# A minibinder against a GNAT family protein from Deinococcus

Target, a Deinococcus GNAT family protein: MTLHPVIVGDDVVLARLRAEDVPAIARYFQNLELTTYLSGSGMSYSLEDEQAWFAEISRSRADRIIFGIYEPEGRIVGAVELRDIRQPHGTAELGIALYDPHVWGRGYGSQAVQLIAAYGMFHLNLHNILLKVYAFNERGIRAYRRVGFQEIGRRRGAVLLGGQRHDQVFMELLAEQVDVSRLRAQIQQLNVR

Starting binder: SMSKIEIREYEKELPDKGEMKPFTVYEISRDGKVVARFYFDPETDYLVAFMIYKDGKWKFYAV

The predicted pose of the binder on its target:
Amino acid sequence: MTLHPVIVGDDVVLARLRAEDVPAIARYFQNLELTTYLSGSGMSYSLEDEQAWFAEISRSRADRIIFGIYEPEGRIVGAVELRDIRQPHGTAELGIALYDPHVWGRGYGSQAVQLIAAYGMFHLNLHNILLKVYAFNERGIRAYRRVGFQEIGRRRGAVLLGGQRHDQVFMELLAEQVDVSRLRAQIQQLNVR
Amino acid sequence: SMSKIEIREYEKELPDKGEMKPFTVYEISRDGKVVARFYFDPETDYLVAFMIYKDGKWKFYAV
Repeated sequence: MTLHPVIVGDDVVLARLRAEDVPAIARYFQNLELTTYLSGSGMSYSLEDEQAWFAEISRSRADRIIFGIYEPEGRIVGAVELRDIRQPHGTAELGIALYDPHVWGRGYGSQAVQLIAAYGMFHLNLHNILLKVYAFNERGIRAYRRVGFQEIGRRRGAVLLGGQRHDQVFMELLAEQVDVSRLRAQIQQLNVR
Repeated sequence: SMSKIEIREYEKELPDKGEMKPFTVYEISRDGKVVARFYFDPETDYLVAFMIYKDGKWKFYAV
């Protein structure tokens, strides 16, 4: 199936996830380290609650947008999302996972974050995007700063992994900090849901 | 290598806006244990929802 780009960056493309992407995504479940980066605000349910959960979400899908992160040739390398979208306030939380952390030094993550932030600020009229990142993820924090995110605080010891406690860093991006002049034409032409 | 990843595809009827509607489900198993399910709208082929086993719990995500 042909990739249908939503936003095209220099080295990555954001597009909606397709069923044909599942085999590539599944390979990343071999590496438990990657599941650490699949954090987010997902709701904790038991498997027997599946029907009840589907009944609940059928009314609320508009508060979350998720895109696959693709190389130009169509290989999926991660996902990026805006969740907890609150249109009256113009706020959302950003989440990202690159499925192979050994390639993070290539700028894919920071470009994907920049693209979805531009989408949120200029297409969804967001004002403030929040993200949370583990304090030990120094590469991620530096990448977020390059996009324009600023640290606003830390919740000390809020993350328990492998018997060790780690700080959770909170960062934010304001619409006034985002220069998307190169991307404005793409964003203005998008069909938004 | 170390872990066996298997994918099972099936259709399941689930509630959508007061009606039961079929969804295409891709279920991922690691070493015989289910670790994720991805739910696609069979008419559009787009992801609608997914669930991932993490930290001893199932986490559910709507798209």

All structures and mutational effects described here come from computation, and none was measured in an experiment.

## The central strands and the C-terminal tail

Step 1 makes Ile52→Val in the binder's fourth strand, and the variant scores about level with the starting design. Both side chains rest against target Phe29, so the extra carbon of isoleucine appears dispensable. The starting design remains the reference, the best design so far.

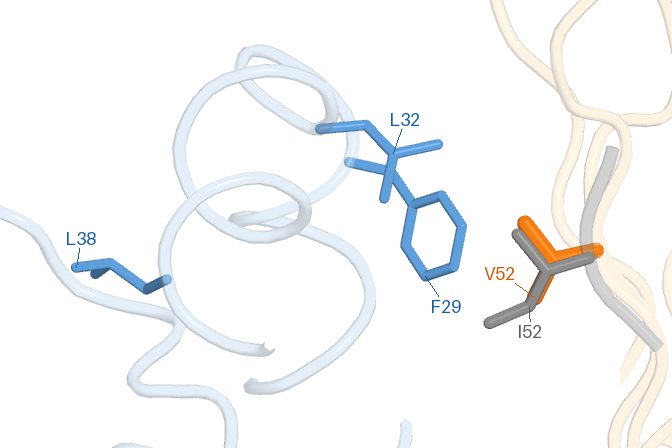
Ile52→Val beside target Phe29, Leu32 and Leu38, with the old side chain gray, the new one orange and target residues blue. Each close-up shows one of several predicted models, with close polar atoms joined by dashes; the text counts only contacts that most of the models share.

In step 2, Arg37→His/Phe40→Leu/Lys54→Asn is computed to be unfavorable and is dropped. His37 touches target Leu47 but gives up arginine's salt bridge to target Glu50. Where Phe40 covers target Arg18, Ala19 and Val22, the smaller leucine reaches only Ala19. Asn54 trades a hydrogen bond to the backbone of target Leu38 for one to Ser39. The lost charge pair and reduced burial are both plausible causes.

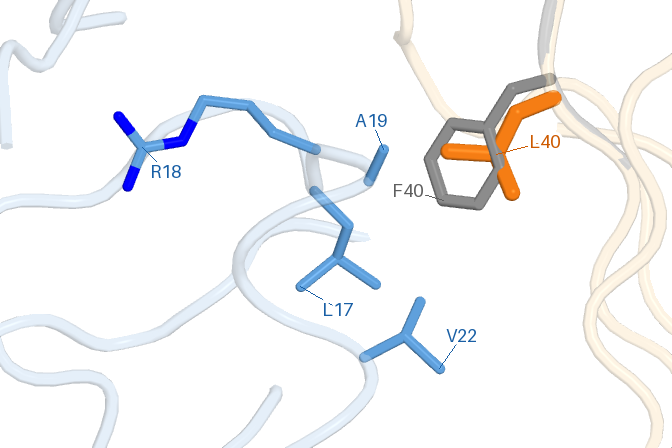
Phe40→Leu with target Leu17, Arg18, Ala19 and Val22.

Step 3, Tyr61→Val in the binder's tail, raises the predicted affinity and becomes the reference. Tyrosine lies against target Gly42, whereas valine only grazes target Leu38 and Glu81. The binder also shifts: its Asp16 now hydrogen-bonds to target Ser58, its Phe38 meets Val22 and its Tyr39 meets Trp53. Since valine itself contributes little contact, the gain probably comes from the new seating that removing the ring allows.

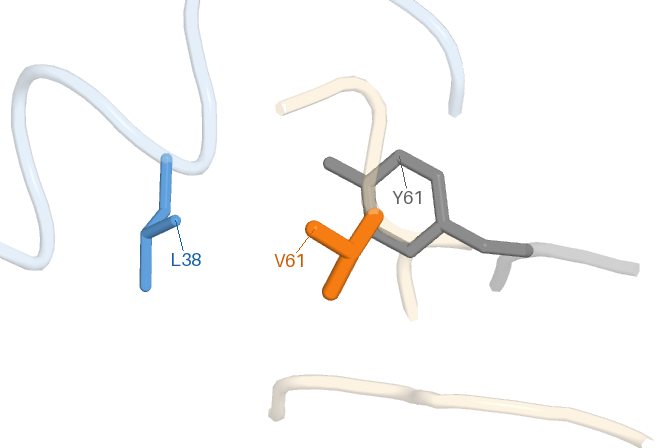
Tyr61→Val near target Leu38, with the old binder overlaid on the new pose.

With Ile7→Val/Val63→Lys, step 4 scores below the reference and is set aside. Ile7 in the first strand covers target Val22, Pro23 and Ala26, a patch that valine hardly reaches. The terminal Val63 nestles among target Ala79, Val80, Glu81, Gly95 and Ile96, with backbone hydrogen bonds to Glu81 and Ile96. The long, charged lysine leaves this site and brushes the region around target Ile66. Either loss could account for the result.

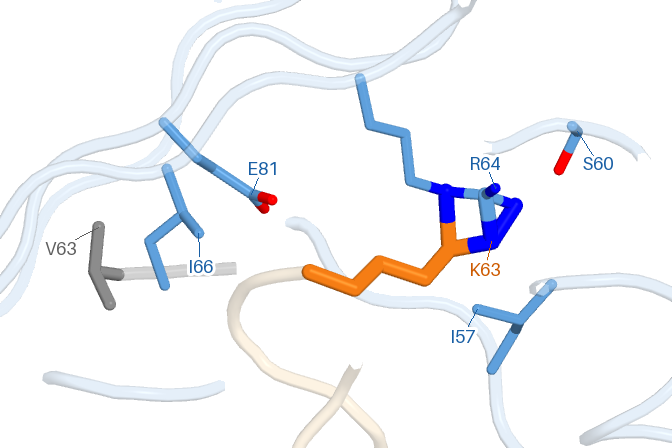
Val63→Lys with target Ile57, Ser60, Arg64, Ile66 and Glu81, the old binder overlaid on the new pose.

## Around target Phe29 and Ser39

Lys54→Val, in step 5, makes the binder less likely to bind, by the model, and lysine stays. In the reference it hydrogen-bonds to target Ser39 and the backbone of Thr35. Valine is short and has no side-chain donor, and it merely skims these residues and Thr36. This polar edge seems to prefer a partner that can hydrogen-bond.

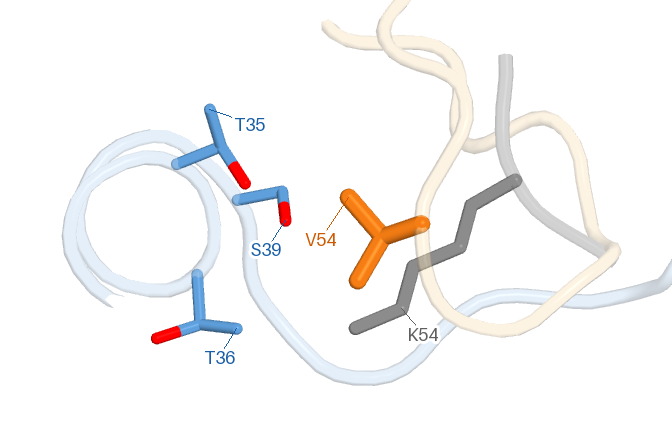
Lys54→Val facing target Thr35, Thr36 and Ser39.

Step 6 introduces Leu47→Trp/Ile52→Val, which scores above the reference and replaces it. In a binder loop, Trp47 keeps leucine's contact with target Leu17 and extends to Ile66. Val52 retains isoleucine's contacts with target Phe29, Leu38 and Ser39, while binder Phe50 gains Leu38. The indole's wider reach may help, but valine alone was tested only before the pose shifted, so the credit cannot be assigned.

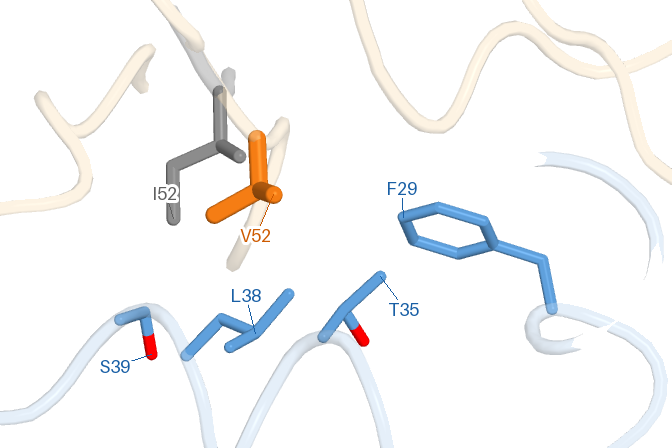
Ile52→Val among target Phe29, Thr35, Leu38 and Ser39.

Predicted affinity falls sharply in step 7, Arg30→Phe/Phe60→Met, and the pair is discarded. Phe30 lies against target Phe29 and Gln30 but cannot reproduce arginine's hydrogen bond to the Phe29 backbone, and it loses target Leu32. Binder Ile5 and Ile7 also slip off target Ala26. Met60 preserves the backbone pairing with target Met43 and the contact with Ile57, so position 30 is the likelier cause, though it is not isolated here.

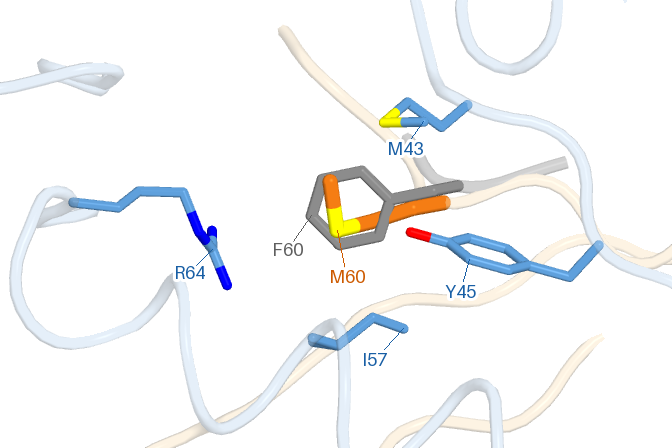
Phe60→Met with target Met43, Tyr45, Ile57 and Arg64.

## The sheet against the target helices

Step 8, Ile7→Val/Phe23→Thr/Tyr26→Leu, is computed to be strongly unfavorable and is rejected. The model finds no reliable placement for this variant. In the reference, Ile7 covers target Val22, Pro23 and Ala26, Phe23 meets target Phe54, and Tyr26 lies over target Ala19 and Val22. Shrinking all three presumably removes too much nonpolar surface from the binder's first two strands.

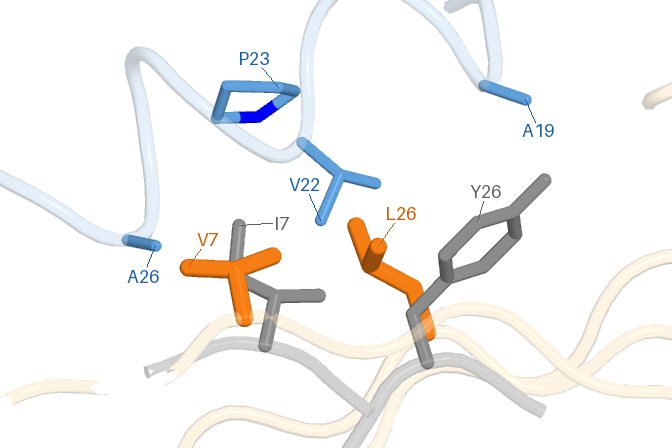
Ile7→Val and Tyr26→Leu near target Ala19, Val22, Pro23 and Ala26, with the variant overlaid on the reference pose.

In step 9, Ile5→Ser/Asp41→Tyr/Val48→Gln scores far below the reference, which stands. Again the binding mode is uncertain, so only the old contacts offer clues. Ile5 sits on target Ala26, Phe29 and Gln30, Asp41 forms a salt bridge with target Arg61, and Val48 fits against target Phe54, Ser58 and Arg61. The mutations make two greasy side chains polar and remove a complementary charge, and any of these changes could be costly.

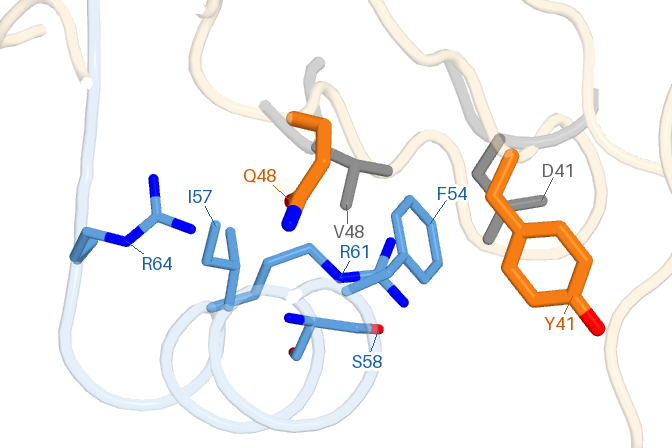
Val48→Gln and Asp41→Tyr near target Phe54, Ile57, Ser58, Arg61 and Arg64, with the variant overlaid on the reference pose.

Step 10 combines Met2→Glu/Phe38→Leu/Trp47→Leu. By the model it is more likely to bind, and it becomes the reference. Position 2 scarcely meets target Gln30 in either form. Leu38 sits more loosely than phenylalanine against target Val22 and Ile25, and the restored Leu47 keeps target Leu17 but releases Ile66. Binder Val52 and Lys54 both gain contact with target Thr35. These contacts do not clearly explain the improvement, but tryptophan at 47 is evidently not required.

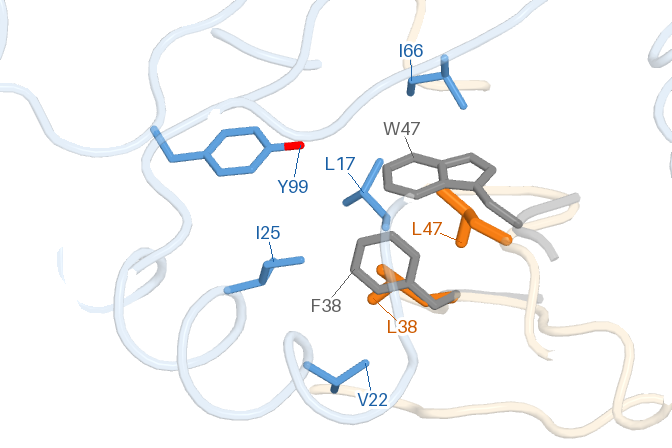
Trp47→Leu and Phe38→Leu with target Leu17, Val22, Ile25, Ile66 and Tyr99.

## The loops and edges of the interface

Arg30→Gly, step 11, lowers the predicted affinity greatly and is not kept. Glycine makes no lasting target contact, giving up both the hydrogen bond to the backbone of target Phe29 and the contact with Leu32. It may also loosen the binder's second strand. Since phenylalanine loses the same two interactions in step 7, arginine's long chain and donor tip probably matter more than bulk alone.

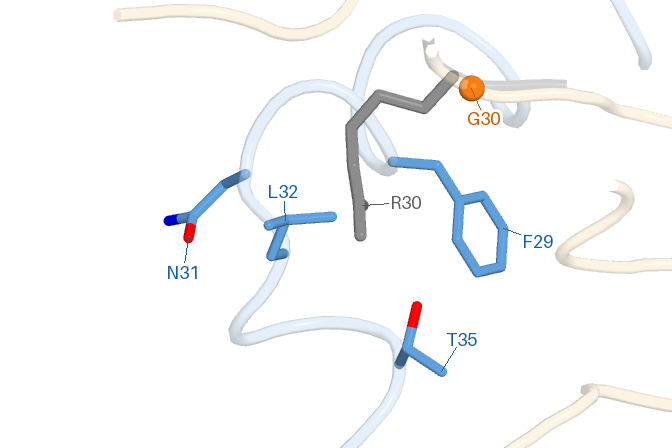
Arg30→Gly with target Phe29, Asn31, Leu32 and Thr35.

Step 12, Tyr46→Glu/Trp58→Tyr/Val63→Ile, is much less likely to bind, by the model, and the reference holds. Glu46 largely loses tyrosine's contact with target Arg16, despite its complementary charge. Tyr58 keeps the backbone pairing with target Tyr45 but no longer stacks against that residue. Ile63 abandons valine's site and its backbone bonds to target Glu81 and Ile96, moving to Ile66. Lysine also leaves in step 4, which suggests a tight fit, although neither mutation is tested alone.

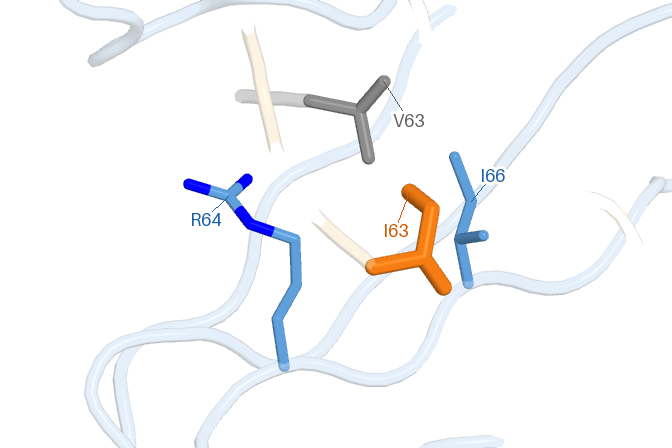
Val63→Ile near target Arg64 and Ile66, with the old binder overlaid on the new pose.

For Ala36→Asn/Phe50→Arg, step 13, the computed effect is severely unfavorable, and neither mutation is retained. No dependable complex emerges. In the reference, Ala36 sits against target Phe29, and Phe50 lies among target Ile25, Phe29, Leu38 and Tyr99. Asparagine probably crowds the first position, while arginine would bring a charge into a nonpolar cluster.

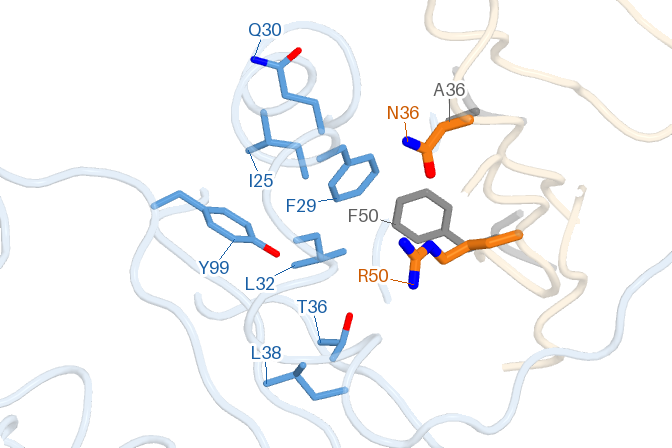
Phe50→Arg and Ala36→Asn with target Ile25, Phe29, Gln30, Leu32, Thr36, Leu38 and Tyr99.

Step 14, Ala62→Lys, leaves the predicted affinity essentially unchanged, so alanine stays. The tail loses a backbone hydrogen bond to target Ser41, and lysine lies against target Arg83, adding contact but bringing two positive charges together. Gains and losses here and elsewhere may roughly cancel.

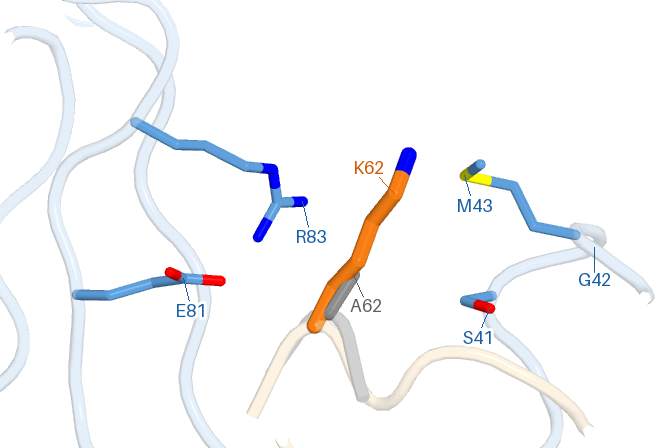
Ala62→Lys with target Ser41, Gly42, Met43, Glu81 and Arg83.

In step 15, Asp45→Phe scores far below the reference and is discarded. Aspartate sits near the like charge of target Glu20, yet removing that repulsion leaves the model unable to place the binder with confidence. The contacts do not explain this. Aspartate may support the shape of the binder's loop, as it often does in turns.

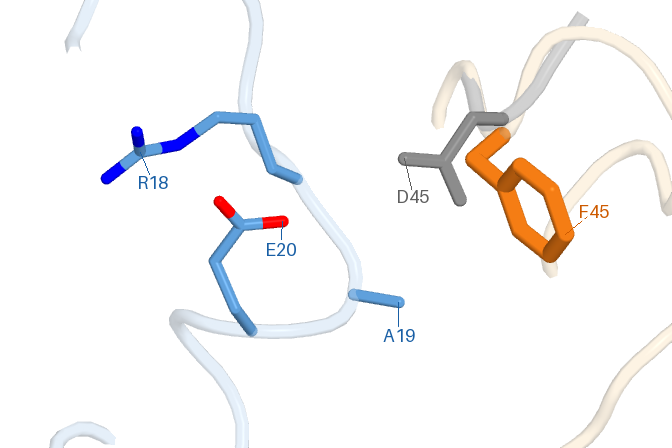
Asp45→Phe near target Arg18, Ala19 and Glu20, with the variant overlaid on the reference pose.

## What the target asks of a binder

The best design is that of step 10, carrying Met2→Glu/Phe38→Leu/Ile52→Val/Tyr61→Val. It scores far above the start, with a confidently predicted interface.

Final binder: SESKIEIREYEKELPDKGEMKPFTVYEISRDGKVVARLYFDPETDYLVAFMVYKDGKWKFVAV

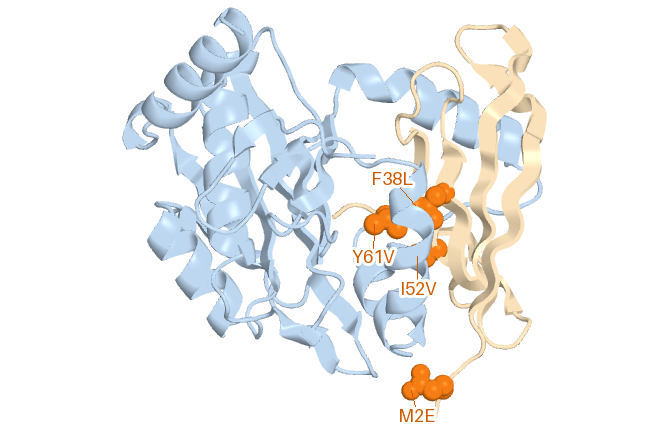
The final complex, with the target pale blue, the binder pale orange and side chains that differ from the start as orange spheres.

The predictions favor a broad nonpolar face. Binder Ile5, Ile7, Tyr26, Ala36, Phe40, Phe50 and Val52 cover the target surface around Val22, Ala26 and Phe29, while Phe23 and Val48 meet target Phe54. Binder Trp58 and Phe60 pair through their backbones with target Tyr45 and Met43, and the tail does best with compact valines at 61 and 63. Among polar residues, the model favors hydrogen-bond donors at binder Arg30 and Lys54, and the best design keeps salt bridges from binder Arg37 to target Glu50 and from binder Asp41 to target Arg61.

The predictions argue against shrinking the nonpolar face, putting polar groups into it or enlarging residue 63, though this evidence comes from combined mutations. Single mutations argue against glycine at 30, valine at 54 and phenylalanine at 45.